# Reading an antibody interface with a bacterial carrier domain

The starting design is an antibody Fv that sits across a helical face and neighbouring loops of its target, a bacterial carrier domain-containing protein.

Target: MHDQLLALITGVVEELNERRSEKIPTEDLPGVVLYGDAGVFDSMHLVNFLALVEEALEDEFDVEISLTSEKAVSRRVSPFSSVRRLIDFIDEEMRLAAAS

Starting design: VH: EVQLQQSGPGLVKPSQTLSLTCAISGDSSELLEVQDNWIRQSPSRGLEWLGRTFYSRYEGNDYAVSVKSRITINPDTSKNQFSLQLNSVTPEDTAVYYCARQFGDEDIDDDDEDESVWGQGTMVTVSS VL: QAVVTQPASVSGSPGQSITISCTGTSSNVVGGDLVSWYQQHPGKAPKLIIYEGKPANSGISYRFSGSKSGNTASLTISGLQAEDEANYYCSSFLLIESFGGGTKVTVL

Modelled complex:
């Protein structure tokens, strides 16, 4: 699952990079900080990125996961501190949805 | 210059639907680069974000949990407007309602443009 | 509940510097550098003055600055002037925008 999620997020980042003046580096994408001091996004662009990831998850896995919910905000470790953290959060949410 | 002009009634009876419209002028930004929001303000609740619409999301809006069951935000891009509907209002919904357009750092071609533009506010009283 | 908290009031004399704090209620809420600040005079809409740690535009007075340390963001107003008397709100705009309760600044 982790490799599939990385491929999915890589596709979204490559789409955004077609329109960005400063490209998001993809050489070590799991280590890229999404939001914060060293983050590649401000809050408006982070929300747009998350919406694209949500659409890609629905398209590929037929799941409806909200990445902009209170659940994401309330986590002890921010899912937006790196792409790897975001993948961990999505993987956990997908496992919880399958168990219900 | 971007301007947001609000319209809608100032008095609504309990159990009815509150409807407000925000008209946007002077903005040439791509819709993918903006987000449109509704916020309200009351003495008891302070500033309260109600929801936003994303133009890059198919049928997607984000709503505050406190109003999620009663709220709808509808963009009308052909009229350059977006609306708020809040169903089943009570006196606790009495507030000044604002619309706002948010731009990101990379959405503004001019370095002097605001990152956020707000409407003038609409005082809405919910009372019998 | 509010995700961020502010003091109810702060006061200072003309020419002094004052600082308004904005503290997250959980350890990862504020992010520090990405808190925004709004100024609101009576009867007016809030005006964005600091967007996620930076002046909202080139017209914002240099007297306003945002900073962070740990889970607390701060707005500093230097050279306090009578027109700075207003309510100031911080917001955490990360996922669900959450405003602080506001801080009334009084200029003595």
């Amino acid at each position: 699952m982790h490799d599939q999620l990385l491929a999915l997020i890589t596709g979204v980042v490559e789409e955004l990079n077609e329109r960005r003046s400063e490209k998001i580096p993809t050489e070590d994408l799991p280590g890229v900080v999404l939001y914060g001091d060293a983050g590649v996004f401000d809050s408006m662009h982070l929300v747009n990125f998350l919406a694209l990831v949500e659409e890609a998850l629905e398209d590929e896995f037929d799941v409806e996961i909200s990445l902009t919910s209170e659940k994401a905000v309330s986590r002890r470790v921010s899912p937006f501190s790196s792409v790897r953290r975001l993948i961990d959060f999505i993987d956990e949410e997908m496992r919880l949805a399958a168990a219900s | 210059e971007v301007q947001l002009q609000q319209s809608g009634p100032g008095l609504v009876k309990p159990s009815q639907t509150l409807s407000l419209t925000c008209a946007i002028s002077g903005d040439s930004s791509e819709l993918l680069e903006v987000q449109d929001n509704w916020i309200r303000q009351s003495p008891s609740r302070g500033l309260e974000w109600l929801g936003r619409t994303f133009y890059s999301r198919y049928e997607g809006n984000d709503y505050a949990v406190s109003v999620k069951s009663r709220i709808t935000i509808n963009p009308d891009t052909s009229k350059n407007q977006f609306s708020l509907q809040l169903n089943s209002v009570t006196p606790e919904d009495t507030a000044v309602y604002y619309c706002a357009r948010q731009f990101g750092d990379e959405d503004i071609d001019d370095d002097d443009e605001d990152e956020s533009v707000w409407g003038q506010g609409t005082m809405v009283t919910v009372s019998s | 509940q509010a995700v961020v908290t502010q003091p109810a009031s702060v006061s200072g004399s003309p020419g002094q510097s004052i600082t308004i704090s904005c503290t997250g209620t959980s350890s990862n809420v504020v992010g520090g550098d990405l808190v925004s600040w709004y100024q609101q005079h009576p009867g007016k809409a809030p005006k964005l003055i600091i967007y996620e740690g930076k002046p909202a535009n080139s017209g914002i007075s240099y007297r306003f600055s945002g900073s962070k340390s740990g889970n607390t963001a701060s707005l500093t107003i230097s050279g306090l002037q009578a027109e700075d008397e207003a309510n100031y709100y911080c917001s955490s705009f990360l996922l669900i925008e959450s405003f602080g309760g506001g801080t009334k600044v009084t200029v003595l």

Binder residues carry H: for the heavy chain or L: for the light, while target residues have no prefix. Numbering runs sequentially along each chain rather than following an antibody scheme. Every structure and every effect on binding described here comes from computation, not experiment.

The heavy chain meets the helical face, with H:Gln35 against Met44 and both H:Arg52 and H:Phe54 against Val47. The light chain covers Tyr35 and Phe80, hydrogen-bonds to Asp42 and Ser43, and pairs L:Lys68 with Asp37.

## The heavy-chain loops

Q: H:Ser56, in CDR-H2, only grazes Asn48. What does H:S56V do?

A: The mutant comes out ahead in the prediction and becomes the running best. Valine rests against Asn48, while H:Arg57 gains contact with Glu55 and H:Gln102 with Met44. A branched, nonpolar side chain probably fills the space beside the helix better than serine.

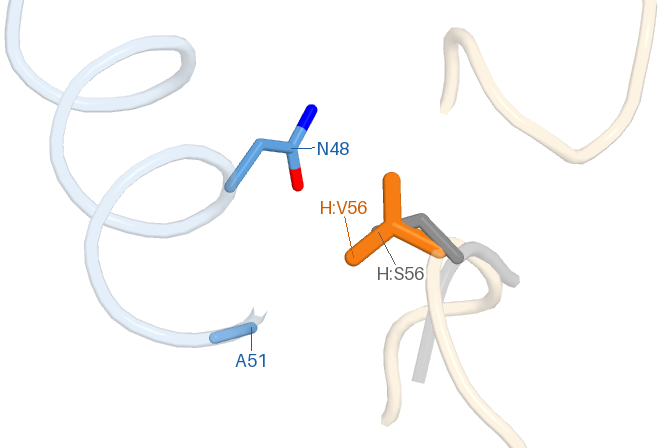
H:S56V near Asn48 and Ala51, with the old side chain gray, the new one orange and target residues blue. In every panel, a dashed line is a polar contact in that particular model; the text goes by what most predictions agree on, which may be fewer bonds.

Q: H:Asp107, in CDR-H3, has no lasting contact with the target. Does H:D107N matter?

A: It is expected to enhance affinity and is carried forward. Asparagine finds no partner either, and H:Gln102 leaves Met44, so the contacts do not explain the gain. Removing a negative charge may ease the approach to an acidic target.

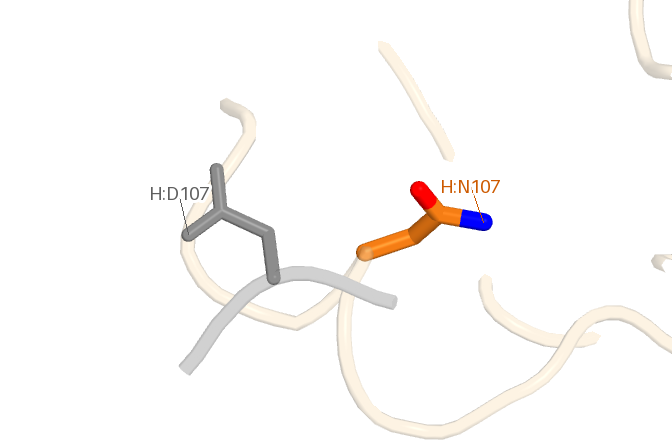
H:D107N, with the earlier binder overlaid on the new pose and no target residue near enough to draw.

## Around Met44 and the target's loops

Q: H:Gln35 lies against Met44 and hydrogen-bonds to its backbone, H:Tyr58 leans on Glu55, and the framework residue L:Tyr51 hydrogen-bonds to Asp42. How does H:Q35K/H:Y58N/L:Y51K fare?

A: It falls far behind in the prediction and is dropped. No reliable binding arrangement emerges. Removing aromatic surface or placing a charge beside nonpolar Met44 could be costly, but the effects cannot be separated.

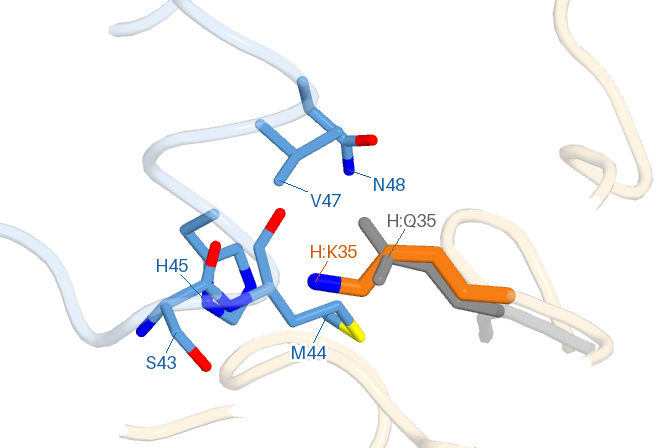
H:Q35K, overlaid on the earlier pose, beside Met44, His45, Val47 and Asn48.

Q: In the running best, L:Asn28 of CDR-L1 hydrogen-bonds to the Arg76 backbone, L:Leu94 of CDR-L3 touches Tyr35 and Phe80, and H:Gln35 holds Met44. What follows from H:Q35H/L:N28V/L:L94F?

A: Predicted affinity drops sharply, so the running best stands. The mutant cannot be placed on the target with confidence. Valine cannot make asparagine's side-chain hydrogen bond, which is one possible cause.

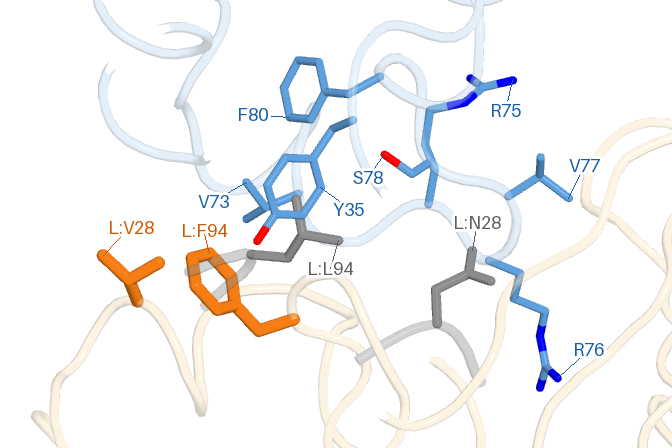
L:L94F and L:N28V, with target residues including Tyr35, Val73, Arg76 and Phe80.

## CDR-H2 along the helical face

Q: H:Arg57 now forms salt bridges with Glu15 and Glu55. What happens with H:R57K?

A: This substitution is expected to reduce affinity greatly and is set aside. Lysine holds no stable contact, the binder shifts, and the bridge from L:Lys68 to Asp37 is among the losses. Charge alone seems insufficient: arginine's longer reach and broad guanidinium group may be what spans both glutamates.

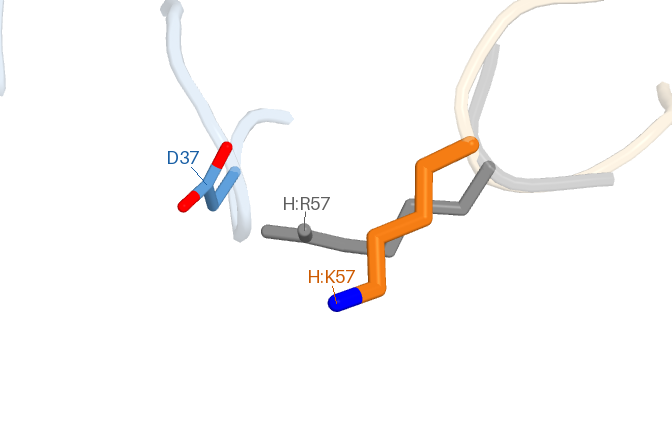
H:R57K with Asp37, the earlier binder overlaid on the new pose.

Q: H:Val56 nestles against Asn48 and Leu52. Where does H:V56N land?

A: Far behind in the prediction, so valine stays. Asparagine keeps no regular contact, the pose moves, and H:Arg57 loses Glu15. Since valine also outperforms serine, this spot appears to prefer nonpolar packing to a polar group.

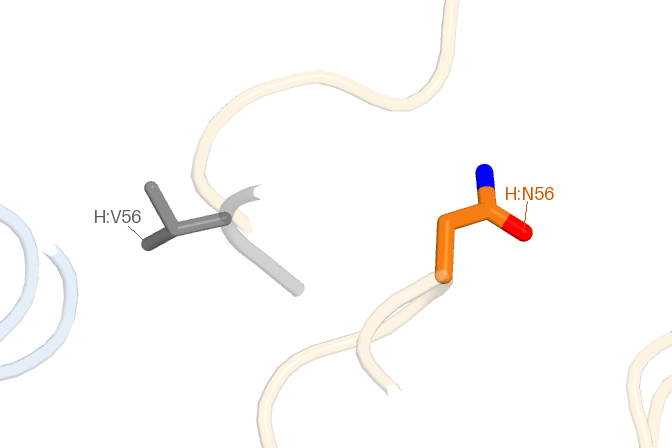
H:V56N, with the earlier binder overlaid on the new pose and no target residue within drawing range.

Q: H:Arg52 only brushes Val47 in the running best. What is the effect of H:R52P?

A: A large loss of affinity is predicted, and arginine is retained. The model finds no convincing placement. So light a contact hardly explains this, but proline restricts the backbone and lacks an amide hydrogen, so it may distort CDR-H2.

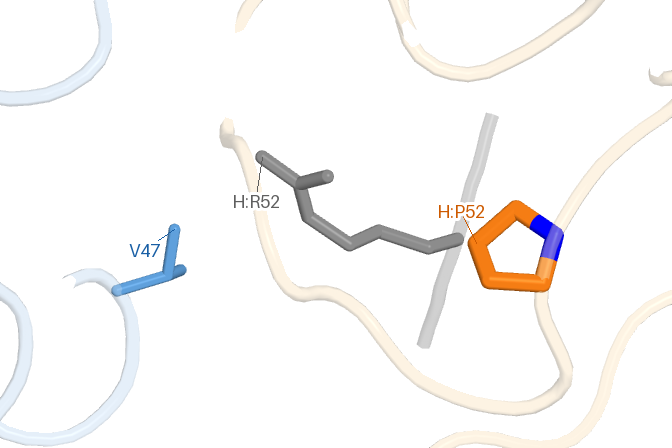
H:R52P beside Val47.

## The light-chain loops and the acidic patch

Q: L:Ile96, in CDR-L3, makes glancing contact with Thr68 and Glu70. How does L:I96D compare?

A: It comes out far behind in the prediction, with no dependable pose, and is discarded. A carboxylate near Glu70 plausibly brings repulsion where isoleucine is neutral.

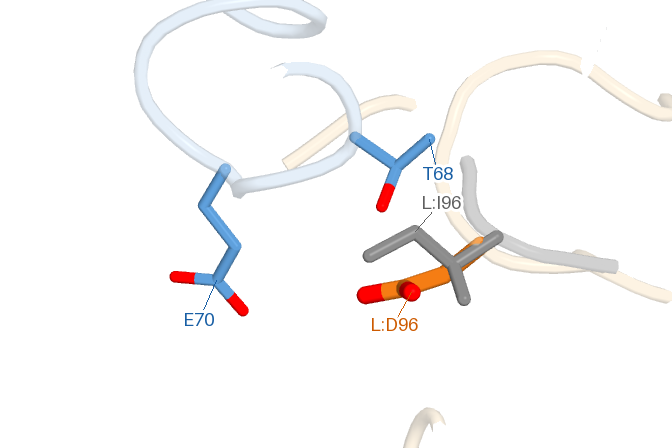
L:I96D, overlaid on the earlier pose, near Thr68 and Glu70.

Q: H:Tyr58 rests on Glu55, while L:Gly32, in CDR-L1, skims Tyr35 and Gly36. What comes of H:Y58R/L:G32Y?

A: The pair is expected to enhance affinity and joins the running best. H:Arg58 still lies against Glu55 and forms salt bridges with it and Asp59. L:Tyr32 reaches Val77, Ser78 and Ser81. Both the complementary charge and the added aromatic surface could help, though neither is tested alone.

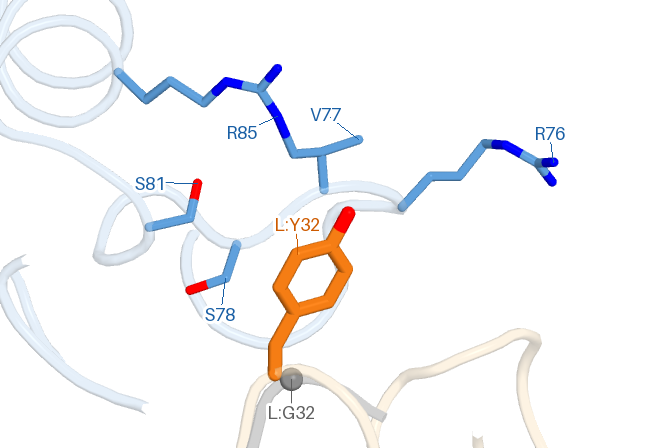
L:G32Y with Arg76, Val77, Ser78, Ser81 and Arg85.

Q: H:Gly60, in CDR-H2, has no consistent target partner. What does H:G60K bring?

A: The prediction is essentially level, so glycine remains. Lysine touches Ala51 and bridges to Glu54, and H:Gln35 gains a hydrogen bond to Asn48. The cost of ordering and desolvating a flexible lysine may cancel these additions.

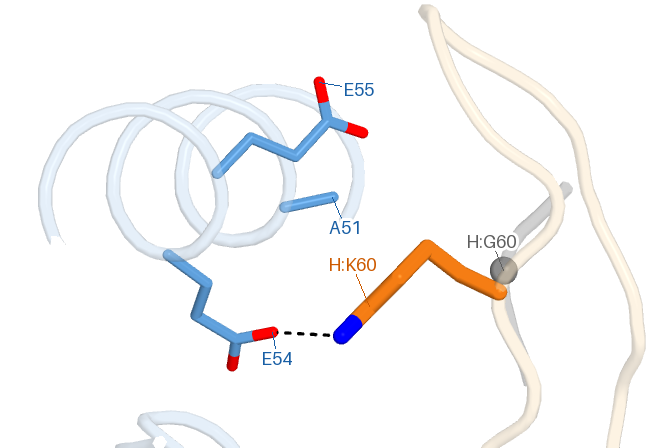
H:G60K near Ala51, Glu54 and Glu55.

Q: H:Arg57 bridges Glu15 and Glu55 and lies along Leu52, while H:Glu106 of CDR-H3 just reaches His45. What about H:R57E/H:E106T?

A: Affinity is expected to fall steeply, and neither substitution is kept. H:Glu57 still touches Leu52 but puts a negative charge beside both glutamates, and H:Thr106 has no lasting contact. Repulsion is the likeliest cause, although position 106 may contribute.

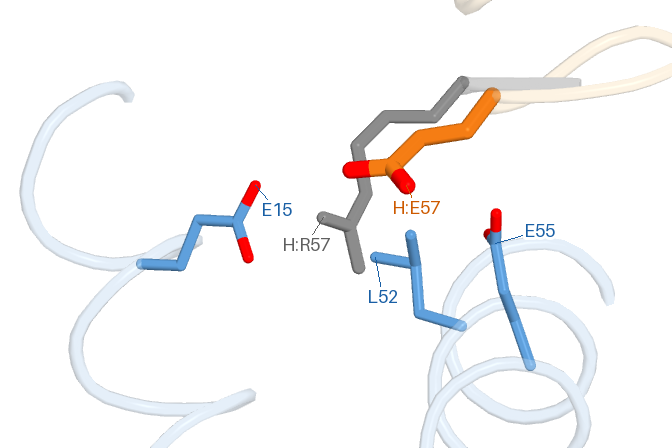
H:R57E among Glu15, Leu52 and Glu55.

Q: H:Arg57 holds the same glutamates, L:Tyr32 covers Val77, Ser78 and Ser81, and L:Ile96 grazes Glu70 and Val73. How does H:R57Y/L:Y32V/L:I96V do?

A: It comes out behind in the prediction, leaving the running best unchanged. H:Tyr57 keeps Leu52 without the salt bridges, and neither valine engages the target steadily. Hydrogen bonds from L:Asp33 and L:Leu34 to Tyr35 also disappear. Losses on either chain could account for the result.

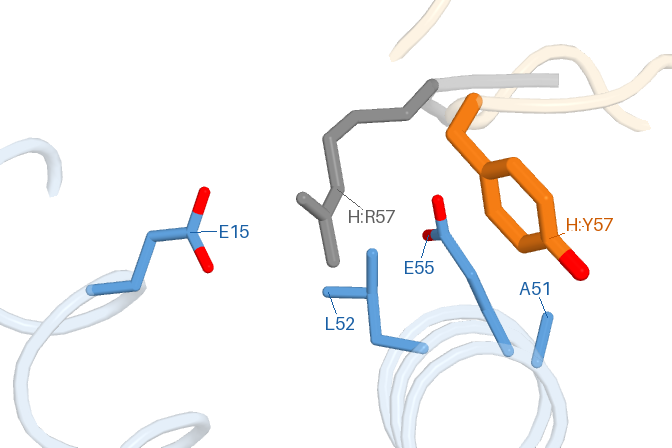
H:R57Y with Glu15, Ala51, Leu52 and Glu55.

## The stretch from Asp42 to Asn48

Q: H:Arg52 sits against Val47, L:Ser27 of CDR-L1 has no regular partner, and L:Tyr51 hydrogen-bonds to Asp42. What does H:R52S/L:S27T/L:Y51D yield?

A: The mutant trails far behind in the prediction and is not kept. With no trustworthy pose, the reason is uncertain. Aspartate may repel Asp42, and serine may be too short to reach Val47.

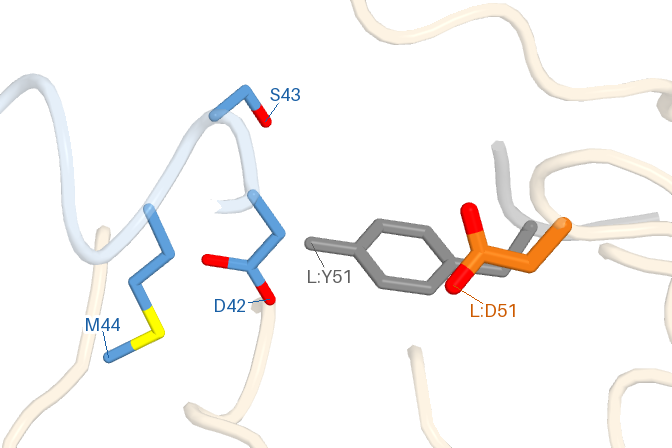
L:Y51D, overlaid on the earlier pose, beside Asp42, Ser43 and Met44.

Q: H:Gln35 touches Met44 and Val47, H:Arg52 also meets Val47, and H:Arg58 pairs with Glu55 and Asp59. How does H:Q35W/H:R52L/H:R58H turn out?

A: It is expected to reduce affinity substantially, so the running best holds. Tryptophan preserves the hydrogen bond to the Met44 backbone but trades Val47 for His45. Leucine also loses Val47, and histidine merely brushes Glu55. Thinner packing and missing salt bridges are both plausible causes.

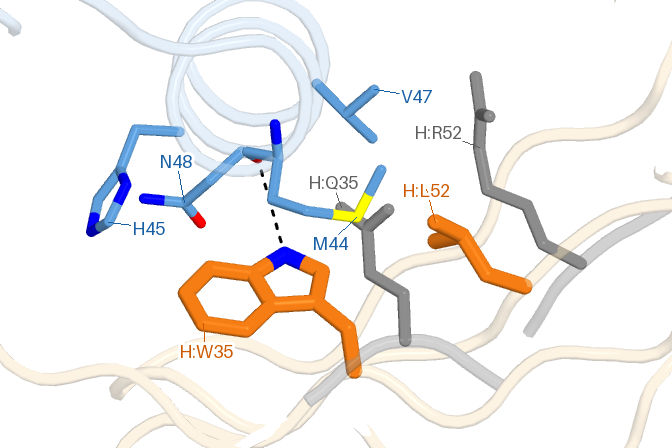
H:Q35W and H:R52L near Met44, His45, Val47 and Asn48.

Q: In CDR-H1, H:Glu33 hydrogen-bonds to His45 and H:Gln35 to the Met44 backbone, while L:Leu94 contacts Tyr35 and Phe80. What results from H:E33N/H:Q35H/L:L94F?

A: It comes out ahead in the prediction and becomes the running best. H:Asn33 and H:His35 both hydrogen-bond to Asn48, and the histidine stays against Met44 and Val47. L:Phe94 meets Val73, and H:Gln102 returns to Met44. Bonding to Asn48 while shedding a negative charge may explain the gain.

H:Q35H/L:L94F also appears in the earlier mutant with L:N28V, which falls far behind. That casts suspicion on L:N28V, but H:E33N and the intervening H:Y58R/L:G32Y could also make the difference.

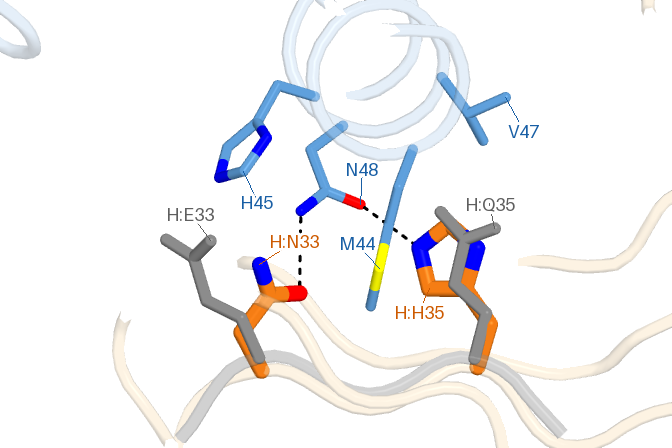
H:Q35H and H:E33N beside Met44, His45, Val47 and Asn48.

## The whole interface

The best design overall carries H:E33N/H:Q35H/H:S56V/H:Y58R/H:D107N/L:G32Y/L:L94F and comes out far ahead of the start in the prediction.

Final design: VH: EVQLQQSGPGLVKPSQTLSLTCAISGDSSELLNVHDNWIRQSPSRGLEWLGRTFYVRREGNDYAVSVKSRITINPDTSKNQFSLQLNSVTPEDTAVYYCARQFGDENIDDDDEDESVWGQGTMVTVSS VL: QAVVTQPASVSGSPGQSITISCTGTSSNVVGYDLVSWYQQHPGKAPKLIIYEGKPANSGISYRFSGSKSGNTASLTISGLQAEDEANYYCSSFFLIESFGGGTKVTVL

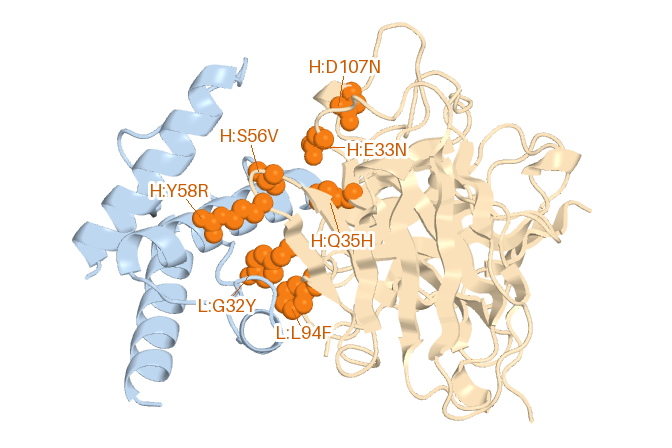
The final complex, with the target pale blue, the binder pale orange and side chains that differ from the start as orange spheres.

The predictions favor a binder that combines nonpolar packing along the helical face with positive charge at the acidic patch. The clearest evidence supports H:Val56 against Asn48 and Leu52, and H:Arg57 between Glu15 and Glu55, where lysine is no substitute. Neutral H:Asn107 is also preferred to aspartate, even without direct contact.

Support from combined substitutions is less direct. It points to H:Arg58 beside Glu58 and Asp59, hydrogen-bonding H:Asn33 and H:His35 at Asn48, and aromatic L:Tyr32 and L:Phe94, although L:Tyr32 shows no steady contact in the final complex. Among unchanged residues, H:Arg52 and H:Phe54 cover Val47, L:Tyr51 bonds to Asp42, and L:Phe93 and L:Leu95 supply nonpolar surface for Tyr35 and Phe80.

The predictions argue against introducing acidic side chains opposite the target's carboxylates, proline in place of H:Arg52, or a small polar residue in place of H:Val56. An extra salt bridge, as H:G60K shows, need not improve predicted affinity.